Q: What surface of the target does this binder cover? The target is a DUF493 domain-containing protein from Campylobacterota, and the binder is an antibody Fv, numbered sequentially along each chain.

Target: MKELKDFDQKVKIEYPTIWRYKVIGENAKKTREAIESVTNRPTTITFSKQSNRGKYQSFNADIMVHSEEERENIYQELKAHKDVKMVL

Starting design: VH: QVQLVQSGAEVKKPGSSVKVSCKASGYTSRTADVSWVRQAPGQGLEYLGIINPVSGYTNYNEKFKGRVTITADKSTSTAYMELSSLRSEDTAVYYCARTGVPTKKFPDHTLVWGQGTMVTVSS VL: DVVMTQSPLSLPVTLGQPASISCRSSQSLLHSNGFTYLYWFQQRPGQSPRRLIYKVSNRDSGVPDRFSGSGSGTDFTLKISRVEAEDVGVYYCMQNLQEPPTFGQGTKLEIK

A model of the two together, with the target as the first chain:
């Protein structure tokens, strides 16, 4: 059985860069606040879409990241945030 | 929750340097910046700079650029602020601060401050 | 730098009465993301600062609901609906839209 990482070809990402996270939550205000809380810096946030009869809101969070470790840690903290349902 | 413990008070001569430490214990946000702020006696608050302890990203108040250096050691969960070429007007209490990110386990939205470090610059 | 101007600088109040502190910024604190980057801090005598309000009107955890923030653009207000003895201290507004973050001069709240 091959795992997905067995086919992985590393994409070289030059840092610093703007990375886009898609952040999904049930409350638009709280989801936007969650995005801001993980960096404590002003962050570009744009509405992406609404789904499931308006139950979920999706936002694009464009965050300047300075390393792969920072990029991954932001993902993990967004994912762990009490007001965030999913991060893509 | 996060607790921030700073190094002890220091008395310095003009022209020397000081390095203040700020150690985090308890739950620590992986991505939250550590901020440094000072307060001269009887005065208001003044921002010095930040560090992201993961990436090493720093941003300094231009007023102090060239004299202030902020660093972090992930292995000890400690941030440092070094101020060089000290002057008498640098006499102040120096604070570190850090945001706690609400999680399901730690749901509080807070900003935690260190206890402050008095730095006295006198001849 | 964005200049933050507070008024009054000294605020004697009677216990149980309301208090109001004004903060004005030299430029708008509204970001294109829709947030306004205005914060309020309290410093009790002999203590470290404590954040009360983030982004104009949101209370930090553990902050009593007698504290409220309001405003937009360049004009902001912190209100205490009923002043209590533990509210004595200095109150600062701060902006974090433009680097560097900058503080107001402080408002010293005293019980008269």

A: It covers two helical stretches, both carrying glutamates, and the loops beside them. All structures and binding effects described here are computed predictions, not laboratory measurements. Each trial is compared with the parent, meaning the best design so far.

Q: Which way does binding move with light-chain F35S, in CDR-L1?

A: Downward, in the prediction, so the parent stays. The phenylalanine lies against target R32, E33 and E36. The serine variant cannot be placed reliably, leaving it unclear whether losing the ring or adding a polar group is to blame.

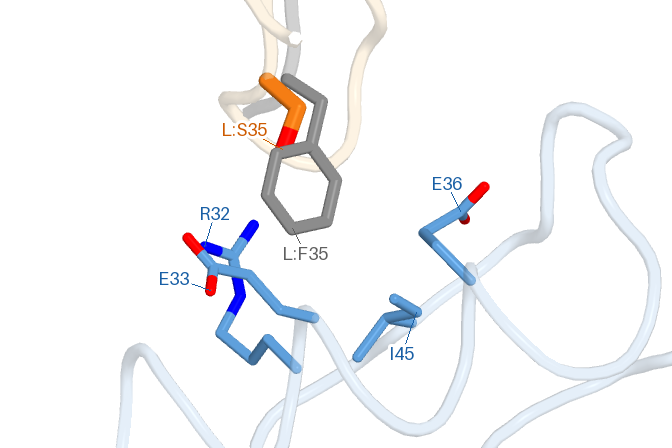
Light-chain F35S laid onto the parent's pose, with the old side chain gray, the new one orange and target R32, E33, E36 and I45 blue. Here and below, any dashes link polar atoms that lie close in one sampled model; the text follows the consensus of the predictions, so the two can differ.

Q: Does light-chain Y37A, in the same loop, make the binder stick better?

A: No, predicted binding is far worse, and the tyrosine is kept. It hydrogen-bonds to target E36 and rests against E36 and P42. The variant has no dependable pose, but alanine has neither the hydroxyl nor the reach for that job, which probably explains the drop.

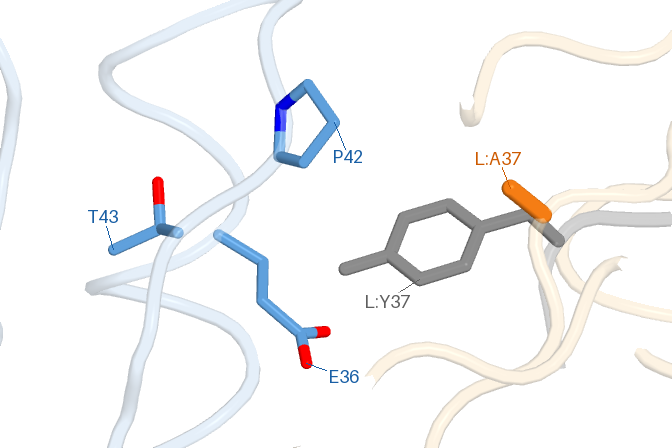
Light-chain Y37A with target E36, P42 and T43.

Q: Is heavy-chain R30H, in CDR-H1, predicted to improve on the parent?

A: No, they are roughly equal, and the parent stays. Both residues touch target N73 and hydrogen-bond to E77 through their backbone, which needs no particular side chain. Elsewhere, light-chain N33 gains contact with target I45, while heavy-chain P102 loses a backbone bond to target K82.

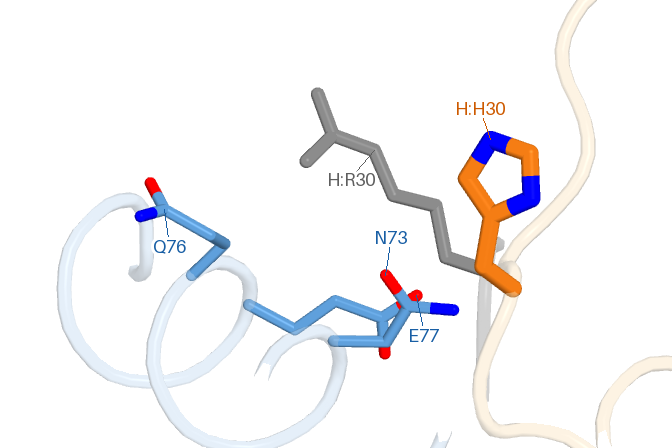
Heavy-chain R30H with target N73, Q76 and E77.

Q: Where does light-chain H31Q, in CDR-L1, take binding?

A: Downward, as modelled, so it is dropped. The histidine sits against target P42. A flat ring may suit proline better than a flexible amide does, though the variant's pose is too uncertain to confirm that.

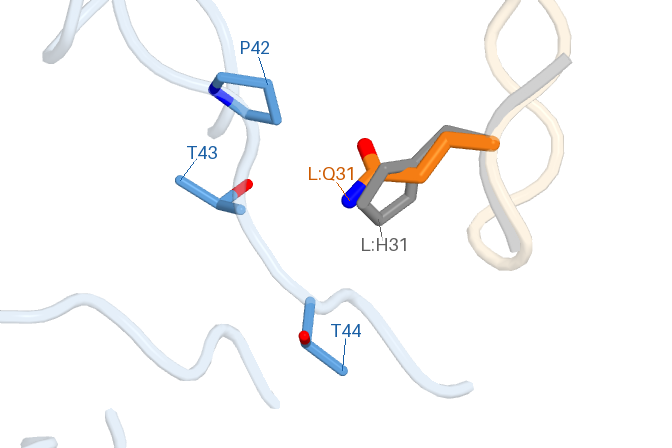
Light-chain H31Q with target P42, T43 and T44.

Q: Does the binder hold on better with heavy-chain D33Y, in CDR-H1?

A: Yes, predicted binding improves greatly, and this becomes the parent. Aspartate forms a salt bridge with target R41, whereas tyrosine lies against N40 and bonds to it through the backbone. Target R41 now pairs with light-chain E99, and light-chain L97 meets target P42, although heavy-chain P102 loses some contact. The likely advantage is that the ring covers more of this target loop while its arginine still has a partner.

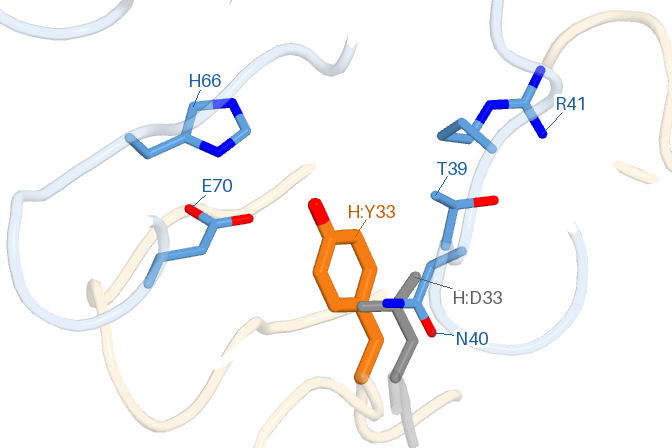
Heavy-chain D33Y with target T39, N40, R41, H66 and E70.

Q: Is heavy-chain P53I, in CDR-H2, expected to beat that parent?

A: Yes, it is an improvement and is carried forward. Neither residue makes lasting contact with the target, so the effect looks indirect: removing proline's constraint may let the loop settle differently. Heavy-chain Y33, I50 and N52 gain contacts with target T39, N40 and E70 respectively, while heavy-chain S29 and R30 give up hydrogen bonds to target E77.

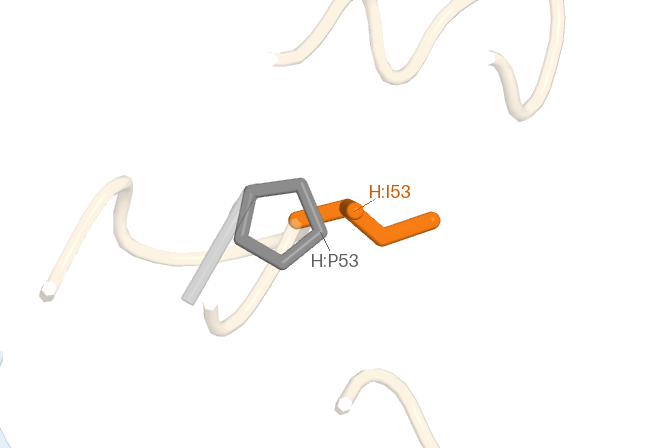
Heavy-chain P53I, with no target residue near enough to draw.

Q: Which direction does binding go with heavy-chain T31I, in CDR-H1?

A: Downward, by prediction, so threonine remains. In this parent it only grazes target S37, V38 and E77, while isoleucine presses against V38, I74 and E77. Heavy-chain R30 also gains contacts, but heavy-chain N52, V54 and V101 lose theirs with target E70, N73 and E77 respectively. The extra bulk may shift the neighbouring loops out of a better fit.

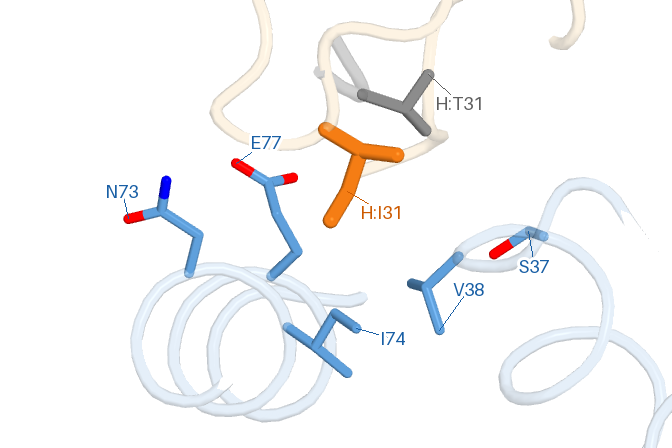
Heavy-chain T31I with target S37, V38, N73, I74 and E77.

Q: Does heavy-chain V54A, in CDR-H2, strengthen binding?

A: No, computed binding is far worse, and valine stays. It nestles against target E69 and N73, which alanine scarcely reaches, and heavy-chain N52 also loses target E70. The two extra methyl groups seem to seat this loop on the helix. New contacts elsewhere, including a salt bridge from heavy-chain K74 to target E69, do not compensate.

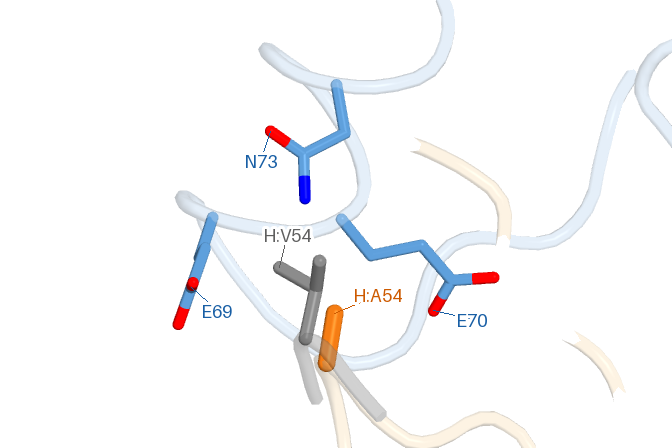
Heavy-chain V54A with target E69, E70 and N73.

Q: Back in CDR-H1, is heavy-chain R30L a predicted improvement?

A: Yes, and it becomes the parent. Arginine and leucine both merely brush target E77, and nothing changes elsewhere, so the contacts do not explain the gain.

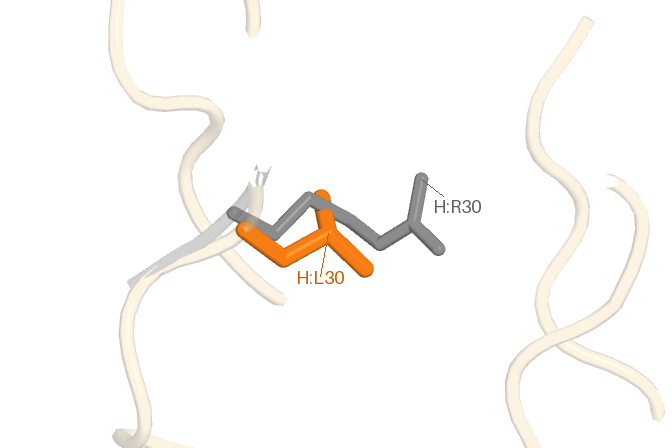
Heavy-chain R30L, with no target residue close enough to show.

Q: How does binding shift with heavy-chain S55R, in CDR-H2?

A: Sharply downward in the prediction, so serine is retained. It touches target H66 and E70 and hydrogen-bonds to E70. Arginine forms a salt bridge with E70 but leaves H66, and heavy-chain Y33 loses its hydrogen bond to target N40. The charge is complementary, but the side chain is probably too long for this spot.

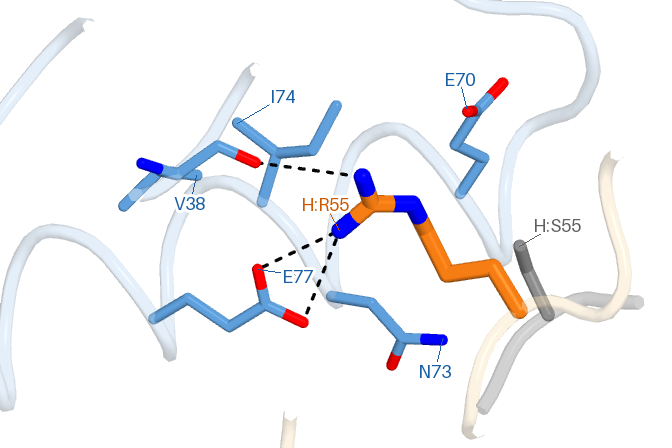
Heavy-chain S55R, with the parent laid onto the new pose, beside target V38, E70, N73, I74 and E77.

Q: Does light-chain F35A make the binder stick better?

A: No, predicted binding stays about level, and the parent is unchanged. Alanine gives up the ring's contacts with target R32, E33 and E36 at little apparent cost. The ring therefore looks dispensable here, and serine's poorer showing may reflect its polarity or the different parent.

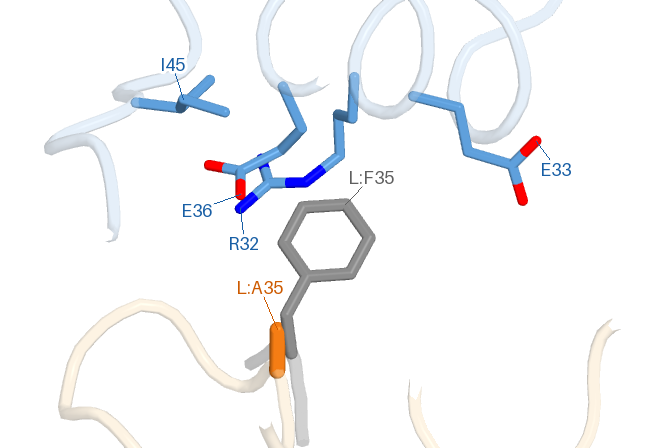
Light-chain F35A with target R32, E33, E36 and I45.

Q: Is light-chain Q98W, in CDR-L3, expected to outdo the parent?

A: No, it is roughly equal and is not adopted. Either residue only skims target R41, so the large ring finds little to cover. Light-chain L97 gains contact with target P42, while heavy-chain Y33 loses its hydrogen bond to target N40.

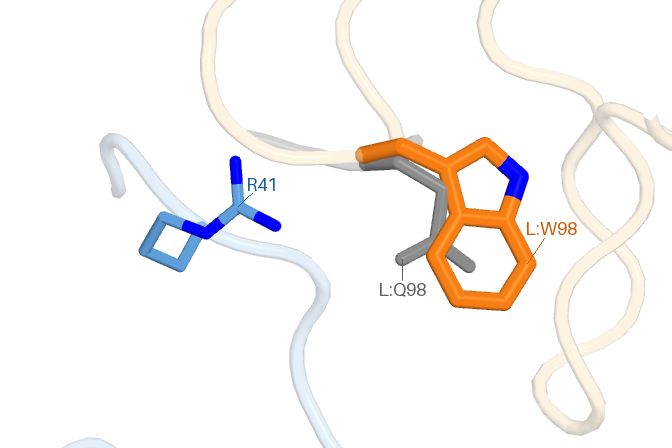
Light-chain Q98W with target R41.

Q: Which way does heavy-chain Y33E move binding?

A: Steeply downward, as computed, so tyrosine stays. Glutamate hydrogen-bonds to target N40 and forms a salt bridge with R41, but it lacks the ring's contact with T39 and brings negative charge close to target E70. Contacts elsewhere with target N73 and E77 also go. Both acidic residues fare far worse than tyrosine, suggesting that a neutral ring suits this site better than a negative charge.

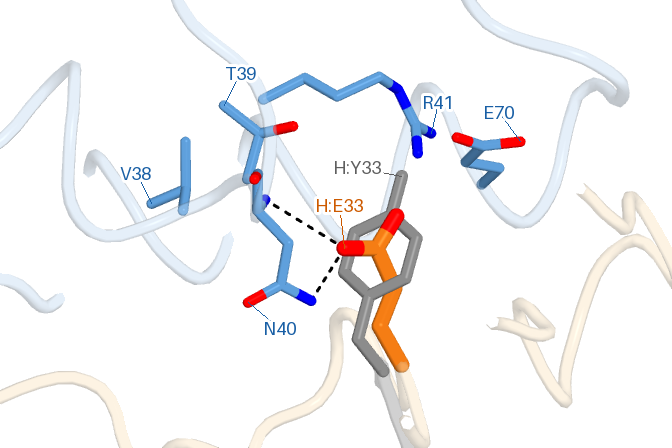
Heavy-chain Y33E with target V38, T39, N40, R41 and E70.

Q: Does heavy-chain P102D, in CDR-H3, tighten binding?

A: No, modelled binding is worse, and proline is kept. Both residues lie against target H81 and K82 and make a backbone-to-backbone hydrogen bond with K82. The contacts offer no explanation, though proline's rigidity may help hold the loop in shape.

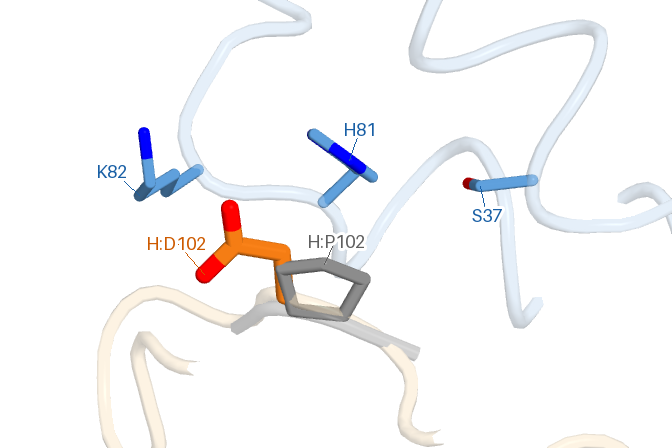
Heavy-chain P102D with target S37, H81 and K82.

Q: Do the predictions put heavy-chain N52R, in CDR-H2, ahead of the parent?

A: No, it is a large step backward and is discarded. Asparagine simply rests against target E70. Arginine forms salt bridges with target E70 and E77, hydrogen-bonds to N73 and the V38 backbone, and touches I74, while heavy-chain S55 loses target H66. Those contacts alone hardly account for the drop. Fitting a long, charged side chain into the interface may cost more than its new bonds repay.

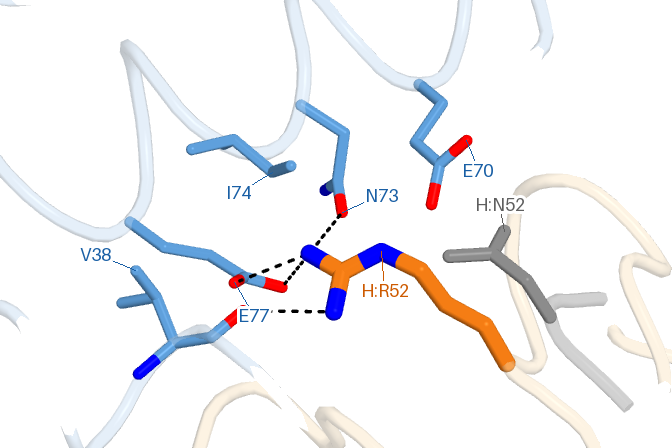
Heavy-chain N52R with target V38, E70, N73, I74 and E77.

Q: Where does binding go with light-chain F35Y?

A: Nowhere; the prediction stays flat, and the parent stands. Tyrosine keeps the ring's contacts with target R32 and E36 and hydrogen-bonds to the E33 backbone, while heavy-chain Y33 loses contact with target T39. The hydroxyl brings no evident net benefit.

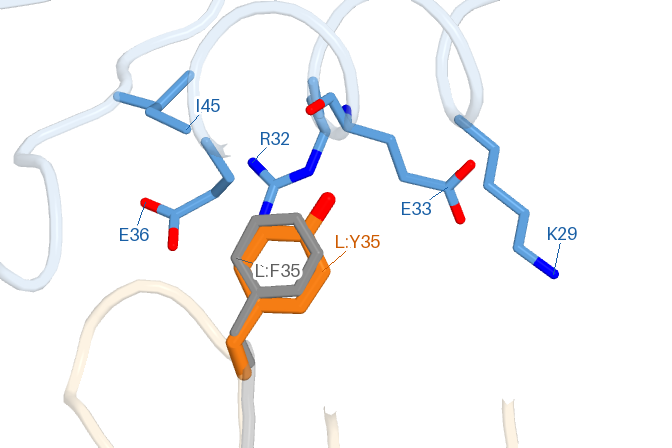
Light-chain F35Y with target K29, R32, E33, E36 and I45.

Q: Which design comes out best overall?

A: The one carrying heavy-chain R30L/D33Y/P53I, with the light chain unchanged. It is predicted to bind far better than the start, and its interface is modelled with confidence.

Its sequence: VH: QVQLVQSGAEVKKPGSSVKVSCKASGYTSLTAYVSWVRQAPGQGLEYLGIINIVSGYTNYNEKFKGRVTITADKSTSTAYMELSSLRSEDTAVYYCARTGVPTKKFPDHTLVWGQGTMVTVSS VL: DVVMTQSPLSLPVTLGQPASISCRSSQSLLHSNGFTYLYWFQQRPGQSPRRLIYKVSNRDSGVPDRFSGSGSGTDFTLKISRVEAEDVGVYYCMQNLQEPPTFGQGTKLEIK

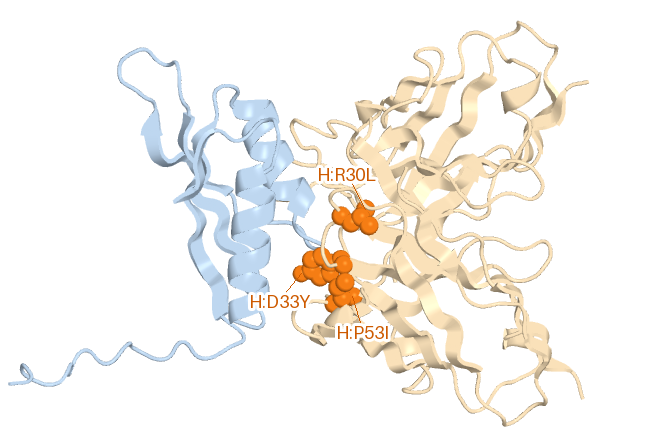
The whole final complex, with the target pale blue, the binder pale orange and heavy-chain R30L/D33Y/P53I as orange spheres.

Q: What does this target want from a binder?

A: The predictions favor rings along the target's T39 to P42 loop: heavy-chain Y33 on T39 and N40, and light-chain H31 and Y37 on P42, with Y37 also bonding to target E36. Around target H66 to N73, they favor compact side chains at heavy-chain N52, V54 and S55, though alanine is too small at 54. Proline is preferred to aspartate at heavy-chain 102, against target H81 and K82. Heavy-chain I53 and L30 help with little or no direct contact, while light-chain 35 tolerates alanine or tyrosine in the best design.

They disfavor acids at heavy-chain 33, isoleucine at heavy-chain 31, serine at light-chain 35 in the starting design, and arginine at heavy-chain 52 or 55. Despite the target's many charges, fit appears to matter more here than an added salt bridge.